# A Nanobody on a PIN Domain: Reading an Interface Residue by Residue

The target is a PIN domain-containing protein from Cyanobacteriota. PIN domains are best known as nucleases that cut RNA. The binder is a nanobody, a single antibody domain of 113 residues, numbered here sequentially along the chain. All structures and effects described below are computed, by comparing modelled interfaces, and none is measured.

Target sequence: MTRLILDTDHVSLILRGDQRLKAQVNQHPEACTTVITIQEIFNGWITRINQAKPIDDFVELYSRFTTTIDYLKQTEILNFDRAADQCFRSLLQQNPSLRKARLQRDMRIAAIALSQDATIVTRNQRDFGQVPGLKLVDWSS

Starting design: DVQLQASGGGSVQAGGSLRLSCVASQNLSDSALLGWYRQVPGSQRERVALIFAGVTALAGSVEGRFTISRDNAKNSIYLQMNNLKPEDSAVYYCRALDGGDYWGQGTQVTVSS

In silico complex, binder last:
Amino acid sequence: MTRLILDTDHVSLILRGDQRLKAQVNQHPEACTTVITIQEIFNGWITRINQAKPIDDFVELYSRFTTTIDYLKQTEILNFDRAADQCFRSLLQQNPSLRKARLQRDMRIAAIALSQDATIVTRNQRDFGQVPGLKLVDWSS
Amino acid sequence: DVQLQASGGGSVQAGGSLRLSCVASQNLSDSALLGWYRQVPGSQRERVALIFAGVTALAGSVEGRFTISRDNAKNSIYLQMNNLKPEDSAVYYCRALDGGDYWGQGTQVTVSS
Repeated sequence: MTRLILDTDHVSLILRGDQRLKAQVNQHPEACTTVITIQEIFNGWITRINQAKPIDDFVELYSRFTTTIDYLKQTEILNFDRAADQCFRSLLQQNPSLRKARLQRDMRIAAIALSQDATIVTRNQRDFGQVPGLKLVDWSS
Repeated sequence: DVQLQASGGGSVQAGGSLRLSCVASQNLSDSALLGWYRQVPGSQRERVALIFAGVTALAGSVEGRFTISRDNAKNSIYLQMNNLKPEDSAVYYCRALDGGDYWGQGTQVTVSS
């Protein structure tokens, strides 16, 4: 049975209340996400909060951030550990075209997946599909 | 296409040792990521040990007990397993990521209490 790693796009859909995706994920106790996705979600929230104006509803803003944190705490989160870093270095050494700066976050997710022999659940076939040996599935459609 | 042949499994009492070997059909590059994984029927394959450029990464459950090594002259990787426990019982697979994703056929390790 293959471990399933939800990419940021799928986690975001769940956080926005996509009931079909929630039901599908609930059928898979092996589903998890990565610390890279956590980083992306937190970066988005930090930006949203920093751009808020005095007239905005900060109570509602922080309430939604708290709800997001509560969900993420319930999800298994895979770390970027030594094994993932070794996969990442090997991947980039063997595939120089993947060294582009815009791809590095996705390549760290790919490295976690490769190190775990996991499948990534993502809409981003264009970028992840360039990684040799990486298993992908799209549950958003 | 790289073929990997795993061997060295068997039955051993708890506290015992085994050495697994995996021979590649051709030279693996210096940038290859090599490793050992294990699987109990009905479970996910779990990462046990990886080696890349001489640096090793071990699963926490086997750290201090297992050692992974690579012998380039013999196109081989090894897993030395010491102080074996019943929970180490599994089919062990070697793997090479080297331009592609290659797996050995597996070798059974059975540790009796």

## The starting design and how it sits

In the model, the nanobody lies across two helical stretches of the target, one running from R82 to Q94 and the other from L114 to Q116, and it also reaches the target's N-terminal loop and D117. From CDR1, binder S31 uses its backbone to hydrogen-bond target S90 and Q94, while L33 sits against Q86 and C87. From CDR2, L50 and A57 lie against A83, F52 covers Q86, R89, S90 and Q93, and the backbone of V55 bonds to Q86.

CDR3 adds backbone hydrogen bonds from L97 and G99 to Q94, and the side chain of R95 bonds to the backbone of L114. Binder D101 lies near target D117, which carries the same charge. The framework contributes too: R45 pairs with D117, R47 pairs with D81, and Q44 rests on M1 and R3.

This design is the first current lead. Each variant below is compared with the current lead of its moment.

## Positions 33 and 95

The first variant carries L33->S/V55->G. In the current lead, L33 lies against target Q86 and C87, and V55 bonds to Q86 through its backbone. Engineered into the current lead, the L33->S/V55->G pair is predicted to loosen binding to the target severely. The model no longer settles on a reliable placement, so there are no new contacts to read. Serine offers much less nonpolar surface than leucine, which may matter here, but the two mutations cannot be separated. The starting design stays in place.

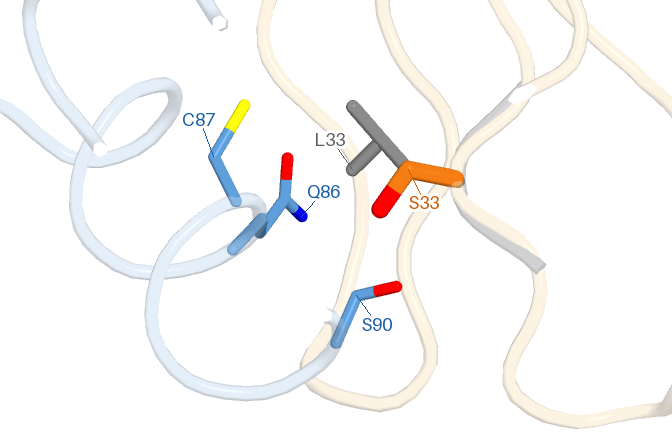
L33->S, with the old side chain in gray, the new one in orange and target residues Q86, C87 and S90 in blue, drawn in the starting design's pose. These views use one predicted model apiece and draw its polar contacts as dashes; only those that persist from model to model count as bonds in the text.

The next variant is L33->I/R95->F. L33 has the same neighbors as before, and the side chain of R95 hydrogen-bonds the backbone of target L114. What L33->I/R95->F does, basically, is reduce predicted binding by a large margin. Again the modelled pose cannot be trusted. Isoleucine is still nonpolar, whereas phenylalanine cannot make arginine's hydrogen bond, so the loss at 95 is a plausible contributor, though not an isolated one. The lead is unchanged.

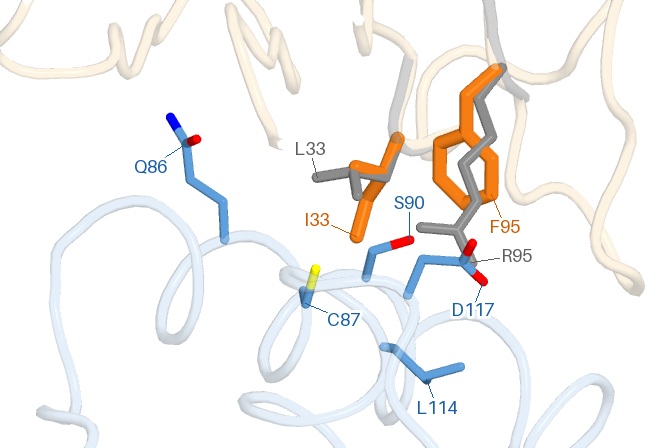
L33->I and R95->F in the starting design's pose, with target residues Q86, C87, S90, L114 and D117.

R95->P tests position 95 alone, removing the side chain that bonds to the backbone of L114. Under R95->P, binding to the target is predicted to be far worse. No dependable pose emerges. Proline has no side-chain group that can form the lost hydrogen bond, and its rigid ring may also disturb the loop. The starting design remains the current lead.

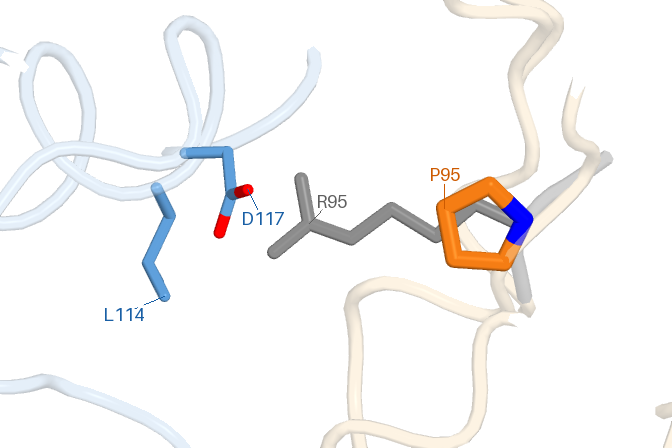
R95->P in the starting design's pose, beside target residues L114 and D117.

The fourth variant, L33->R/T56->R, returns to the leucine against Q86 and C87 and adds a change at T56, which only grazes target R82 and Q86. Engineered into the current lead, this pair is expected to loosen binding to the target greatly. The model finds no placement it can support. Arginine brings positive charge to a spot that held a nonpolar side chain, and a second arginine near R82 may add repulsion, but the pair is tested only together. It is not carried forward.

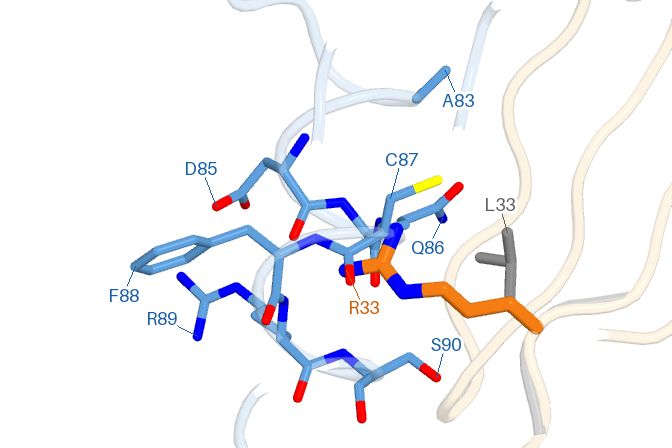
L33->R in the starting design's pose, with target residues A83, D85, Q86, C87, F88, R89 and S90.

## Positions 57, 101 and 30

A57->S/D101->Q changes one residue in CDR2 and one in CDR3. A57 lies against target R82 and A83, and D101 is the acidic residue near D117. What A57->S/D101->Q does, basically, is boost predicted binding, by a plain margin. S57 now touches R82 and hydrogen-bonds Q86, while Q101 makes only slight contact with D117 and G133. Elsewhere, R95 gains a salt bridge with D117 as R45 loses its own. Removing a like charge beside D117 may help, but the pair does not show which mutation matters. Both are carried forward in the new current lead.

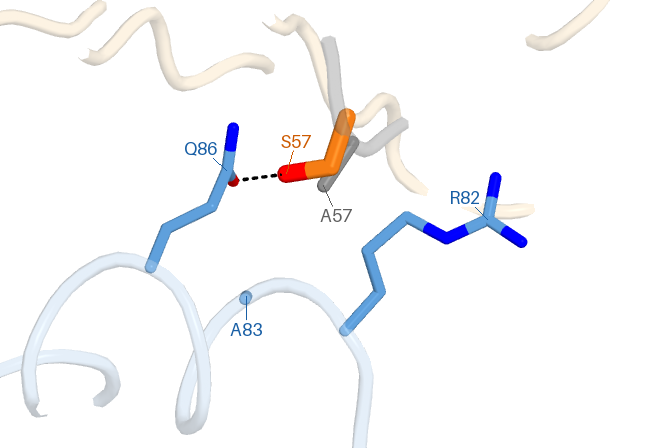
A57->S beside target residues R82, A83 and Q86.

D30->I replaces an acidic CDR1 residue that has no steady contact with the target. Under D30->I, predicted binding to the target is essentially unaffected. I30 finds no steady contact either, although Q101 gains a hydrogen bond to the backbone of G133. A residue this far from the target probably has little influence. The current lead keeps D30.

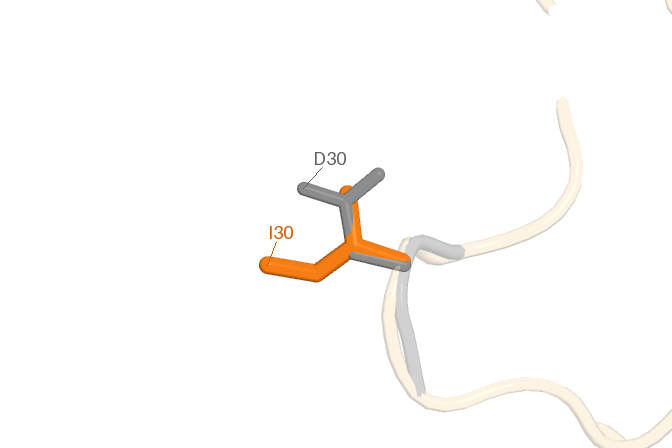
D30->I in CDR1, where no target residue is close enough to be drawn.

## Position 52

F52 is the aromatic residue of CDR2, resting on target Q86, R89 and S90, and F52->Q replaces it with a polar chain. Engineered into the current lead, F52->Q is predicted to loosen binding to the target. Q52 still touches S90 and hydrogen-bonds Q93, and D98 gains a bond to Q94. In exchange, the backbone of S31 lets go of Q94 and L33 no longer rests on S90. The new polar contacts seem not to repay the lost aromatic surface. F52 stays.

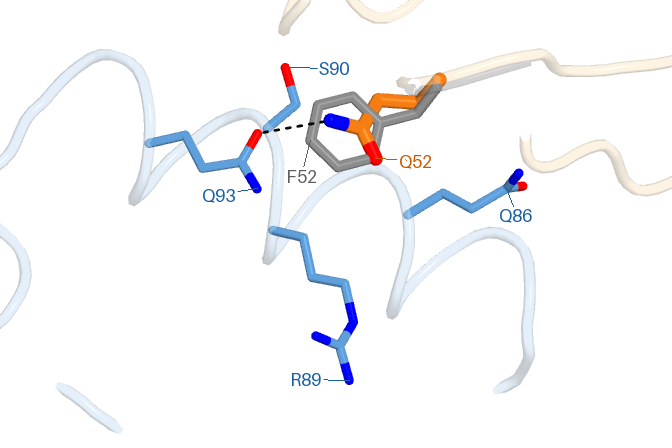
F52->Q among target residues Q86, R89, S90 and Q93.

F52->D puts a short acidic side chain at the same place, against the same three target residues. What F52->D does, basically, is reduce predicted binding sharply. The model gives no trustworthy pose. Aspartate is small and charged, so it probably cannot replace the nonpolar cover of phenylalanine, even with R89 nearby. The current lead is unchanged.

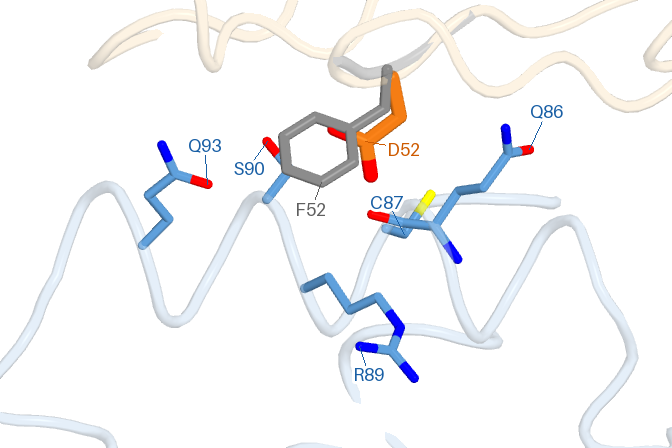
F52->D in the current lead's pose, with target residues Q86, C87, R89, S90 and Q93.

## Positions 31, 57, 95 and 97

S31->Y/S57->F places two large aromatic residues where the current lead has serines. S31 lies against Q93 and bonds to S90 and Q94 through its backbone, while S57 touches R82 and bonds to Q86. Under S31->Y/S57->F, binding to the target is predicted to be far worse. The modelled placement is lost. Both sites hold small side chains close to the target, so added bulk may be hard to fit, though the variant cannot say at which site. The serines remain.

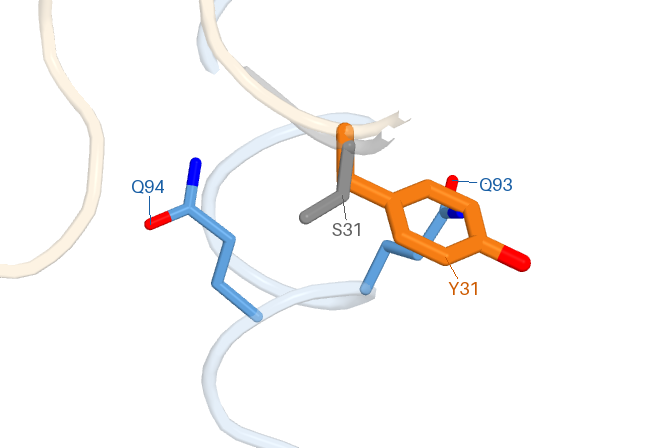
S31->Y in the current lead's pose, beside target residues Q93 and Q94.

R95->Y/L97->R alters two CDR3 residues. R95 now both bonds to the backbone of L114 and pairs with D117, and L97 bonds to Q94 through its backbone. Engineered into the current lead, the pair is modelled as loosening binding to the target by a wide margin. No credible pose remains. Tyrosine lacks the positive charge that pairs with D117, which is one likely cost, while the share owed to L97->R is unknown. Neither mutation is kept.

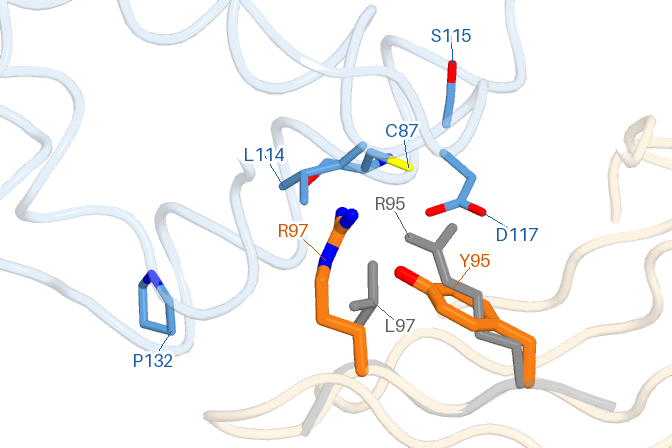
R95->Y and L97->R in the current lead's pose, with target residues C87, L114, S115, D117 and P132.

## Positions 55, 57 and 101

V55->Q exchanges a nonpolar CDR2 side chain for a polar one at a residue whose backbone bonds to target Q86. What V55->Q does, basically, is boost predicted binding, again plainly. Q55 keeps the same backbone bond and shows no new contact, so the contacts do not explain the gain. The mutation is carried forward, and the current lead now holds S57, Q101 and Q55.

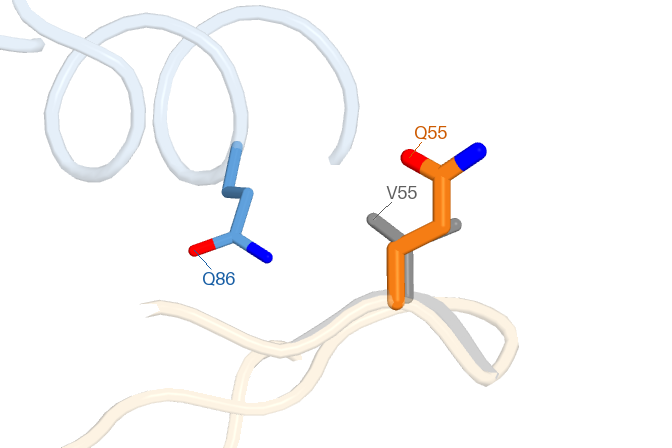
V55->Q beside target residue Q86.

S57->A/Q101->D restores the starting residues at two positions while leaving Q55 in place. S57 touches R82 and bonds to Q86, and Q101 lightly meets D117 and G133. Under S57->A/Q101->D, predicted binding to the target is about the same. A57 rests on R82 and A83, and D101 again faces the like charge of D117. R95 loses its salt bridge with D117 and L33 its contact with S90, but the backbone of T56 gains a bond to Q86 and L97 gains contact with L114. These gains may offset the losses. The result also cautions that the earlier benefit of S57 and Q101 may depend on what occupies position 55. The current lead stands.

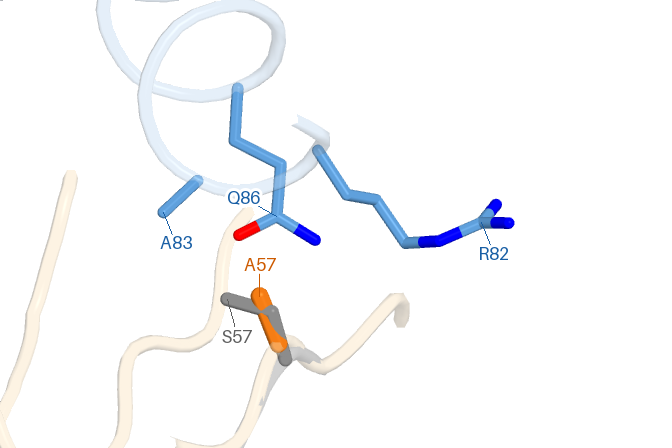
S57->A beside target residues R82, A83 and Q86.

## Positions 31, 33 and 97

L33->A/L97->Q trims one leucine and makes the other polar. L33 rests on Q86, C87 and S90 and bonds to S90 through its backbone, while the backbone of L97 bonds to Q94. Engineered into the current lead, this pair is predicted to loosen binding to the target drastically. The model cannot place the variant with confidence. Both mutations remove nonpolar surface, a likely but undivided cause. The leucines stay.

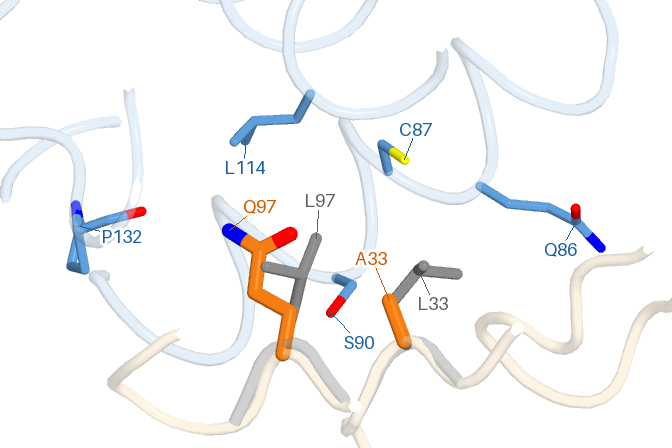
L33->A and L97->Q in the current lead's pose, with target residues Q86, C87, S90, L114 and P132.

S31->H/L33->T changes two CDR1 residues with the contacts just described: S31 against Q93, with backbone bonds to S90 and Q94, and L33 against Q86, C87 and S90. What S31->H/L33->T does, basically, is reduce predicted binding heavily. This time there are contacts to read. H31 keeps the backbone bond to S90, bonds to Q93 and touches Q94, and the side chain of T33 bonds to S90 and to the backbone of Q86. The backbone bonds from S31 and L97 to Q94 are gone. Extra polar contacts seem not to make up for leucine's lost nonpolar surface, though the histidine may share the blame. The current lead is kept.

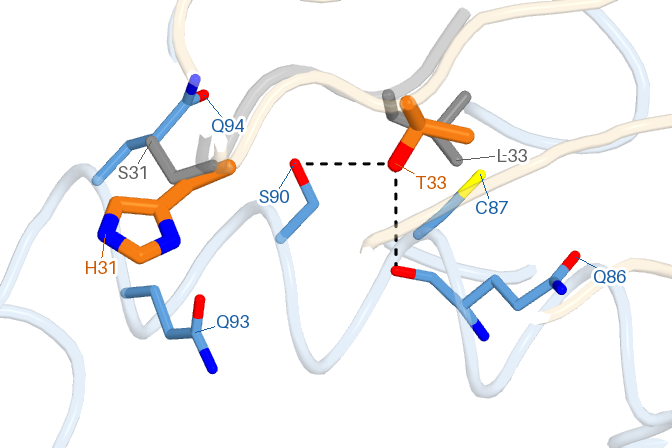
S31->H and L33->T among target residues Q86, C87, S90, Q93 and Q94.

## Positions 52, 95, 55 and 98

F52->K gives the aromatic site over Q86, R89 and S90 a long, positively charged chain. Under F52->K, binding to the target is predicted to be worse. The binder shifts to a different pose, in which K52 touches P29 and hydrogen-bonds the backbone of Q74. Lysine's charge probably sits poorly near R89, in addition to the loss of the aromatic ring. F52 is retained.

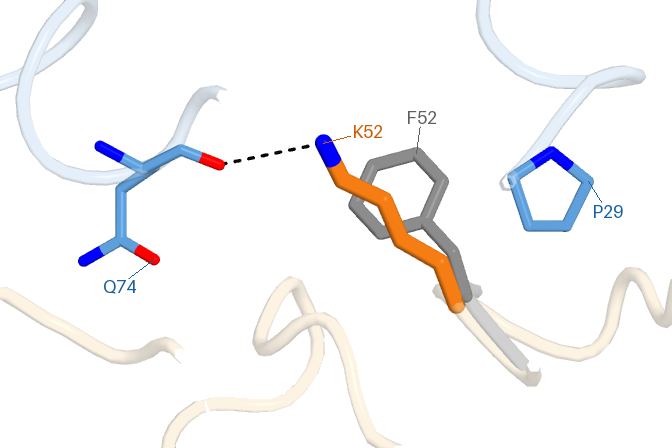
F52->K near target residues P29 and Q74, with the earlier binder laid onto the new pose.

F52->Q/R95->Y combines two substitutions seen before in other settings. F52 covers Q86, R89 and S90, and R95 holds the backbone of L114 and pairs with D117. Engineered into the current lead, the pair is expected to loosen binding to the target severely. Q52 again touches S90 and bonds to Q93, but Y95 has no steady contact. Y37 picks up a bond to the backbone of L114 and R45 pairs with D117, while S31 loses its backbone bond to Q94, L33 its contact with S90 and Q44 its contact with M1. Tyrosine cannot supply arginine's charge, and the framework's new contacts do not appear to compensate. The lead does not change.

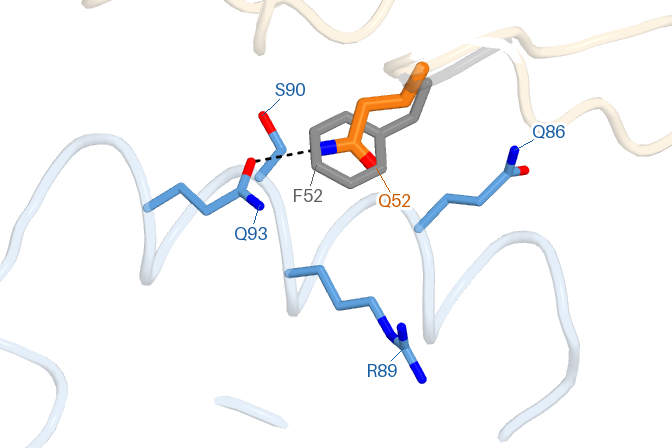
F52->Q among target residues Q86, R89, S90 and Q93.

Q55->S/D98->Q changes a CDR2 residue with a backbone bond to Q86 and a CDR3 residue that only brushes Q94. What Q55->S/D98->Q does, basically, is leave predicted binding about as it was. S55 keeps the backbone bond and Q98 still brushes Q94, although L33 loses its contact with S90. Serine, like glutamine, is polar and leaves the backbone bond in place, which may be why little changes. The current lead keeps Q55 and D98.

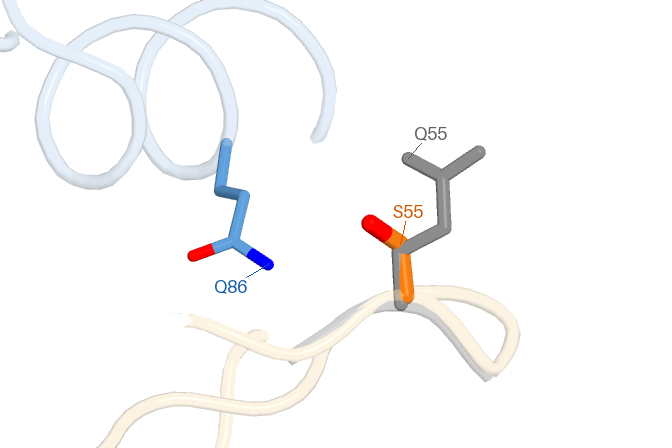
Q55->S beside target residue Q86.

## The final design and what this target wants

The best design overall is the starting nanobody with V55->Q, A57->S and D101->Q. Its predicted binding is far better than that of the start, and its modelled pose is confident.

Final design: DVQLQASGGGSVQAGGSLRLSCVASQNLSDSALLGWYRQVPGSQRERVALIFAGQTSLAGSVEGRFTISRDNAKNSIYLQMNNLKPEDSAVYYCRALDGGQYWGQGTQVTVSS

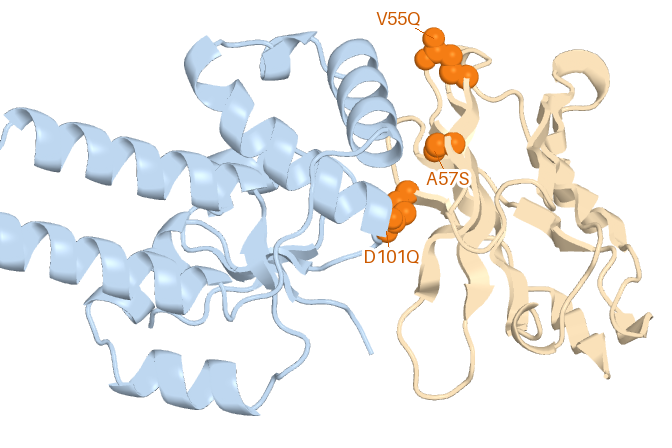
The whole final complex, with the target in pale blue, the binder in pale orange and the side chains that differ from the start as orange spheres.

The predictions favor a binder that covers the helix from R82 to Q94 with nonpolar side chains and holds its edges with hydrogen bonds and charge. Position 52 wants an aromatic residue over Q86, R89 and S90: glutamine, lysine and aspartate are each predicted to be worse there on their own. Position 33 appears to want leucine against Q86 and C87. Serine, arginine, alanine and threonine all accompany large predicted losses, as does isoleucine, but every one of them was tried with a partner mutation, so the preference is likely, not proven.

Position 95 favors arginine, which can bond to the backbone of L114 and pair with the acidic D117. Proline alone is predicted to be far worse, and phenylalanine and tyrosine appear only in variants that fare badly. Position 31 seems best left small, and L97 left as leucine, though neither was tested alone.

Position 55 accepts polar side chains as long as its backbone bond to Q86 survives. Glutamine is predicted to improve on valine, for reasons the contacts do not show. Serine at 57 and glutamine at 101 helped as a pair before Q55 was present but made little difference afterward, so they are reasonable choices, not firm requirements. Position 30 lies away from the target and tolerates change.

What the predictions advise against is giving up nonpolar cover over the helix for polar or charged groups, or removing the arginine that meets L114 and D117.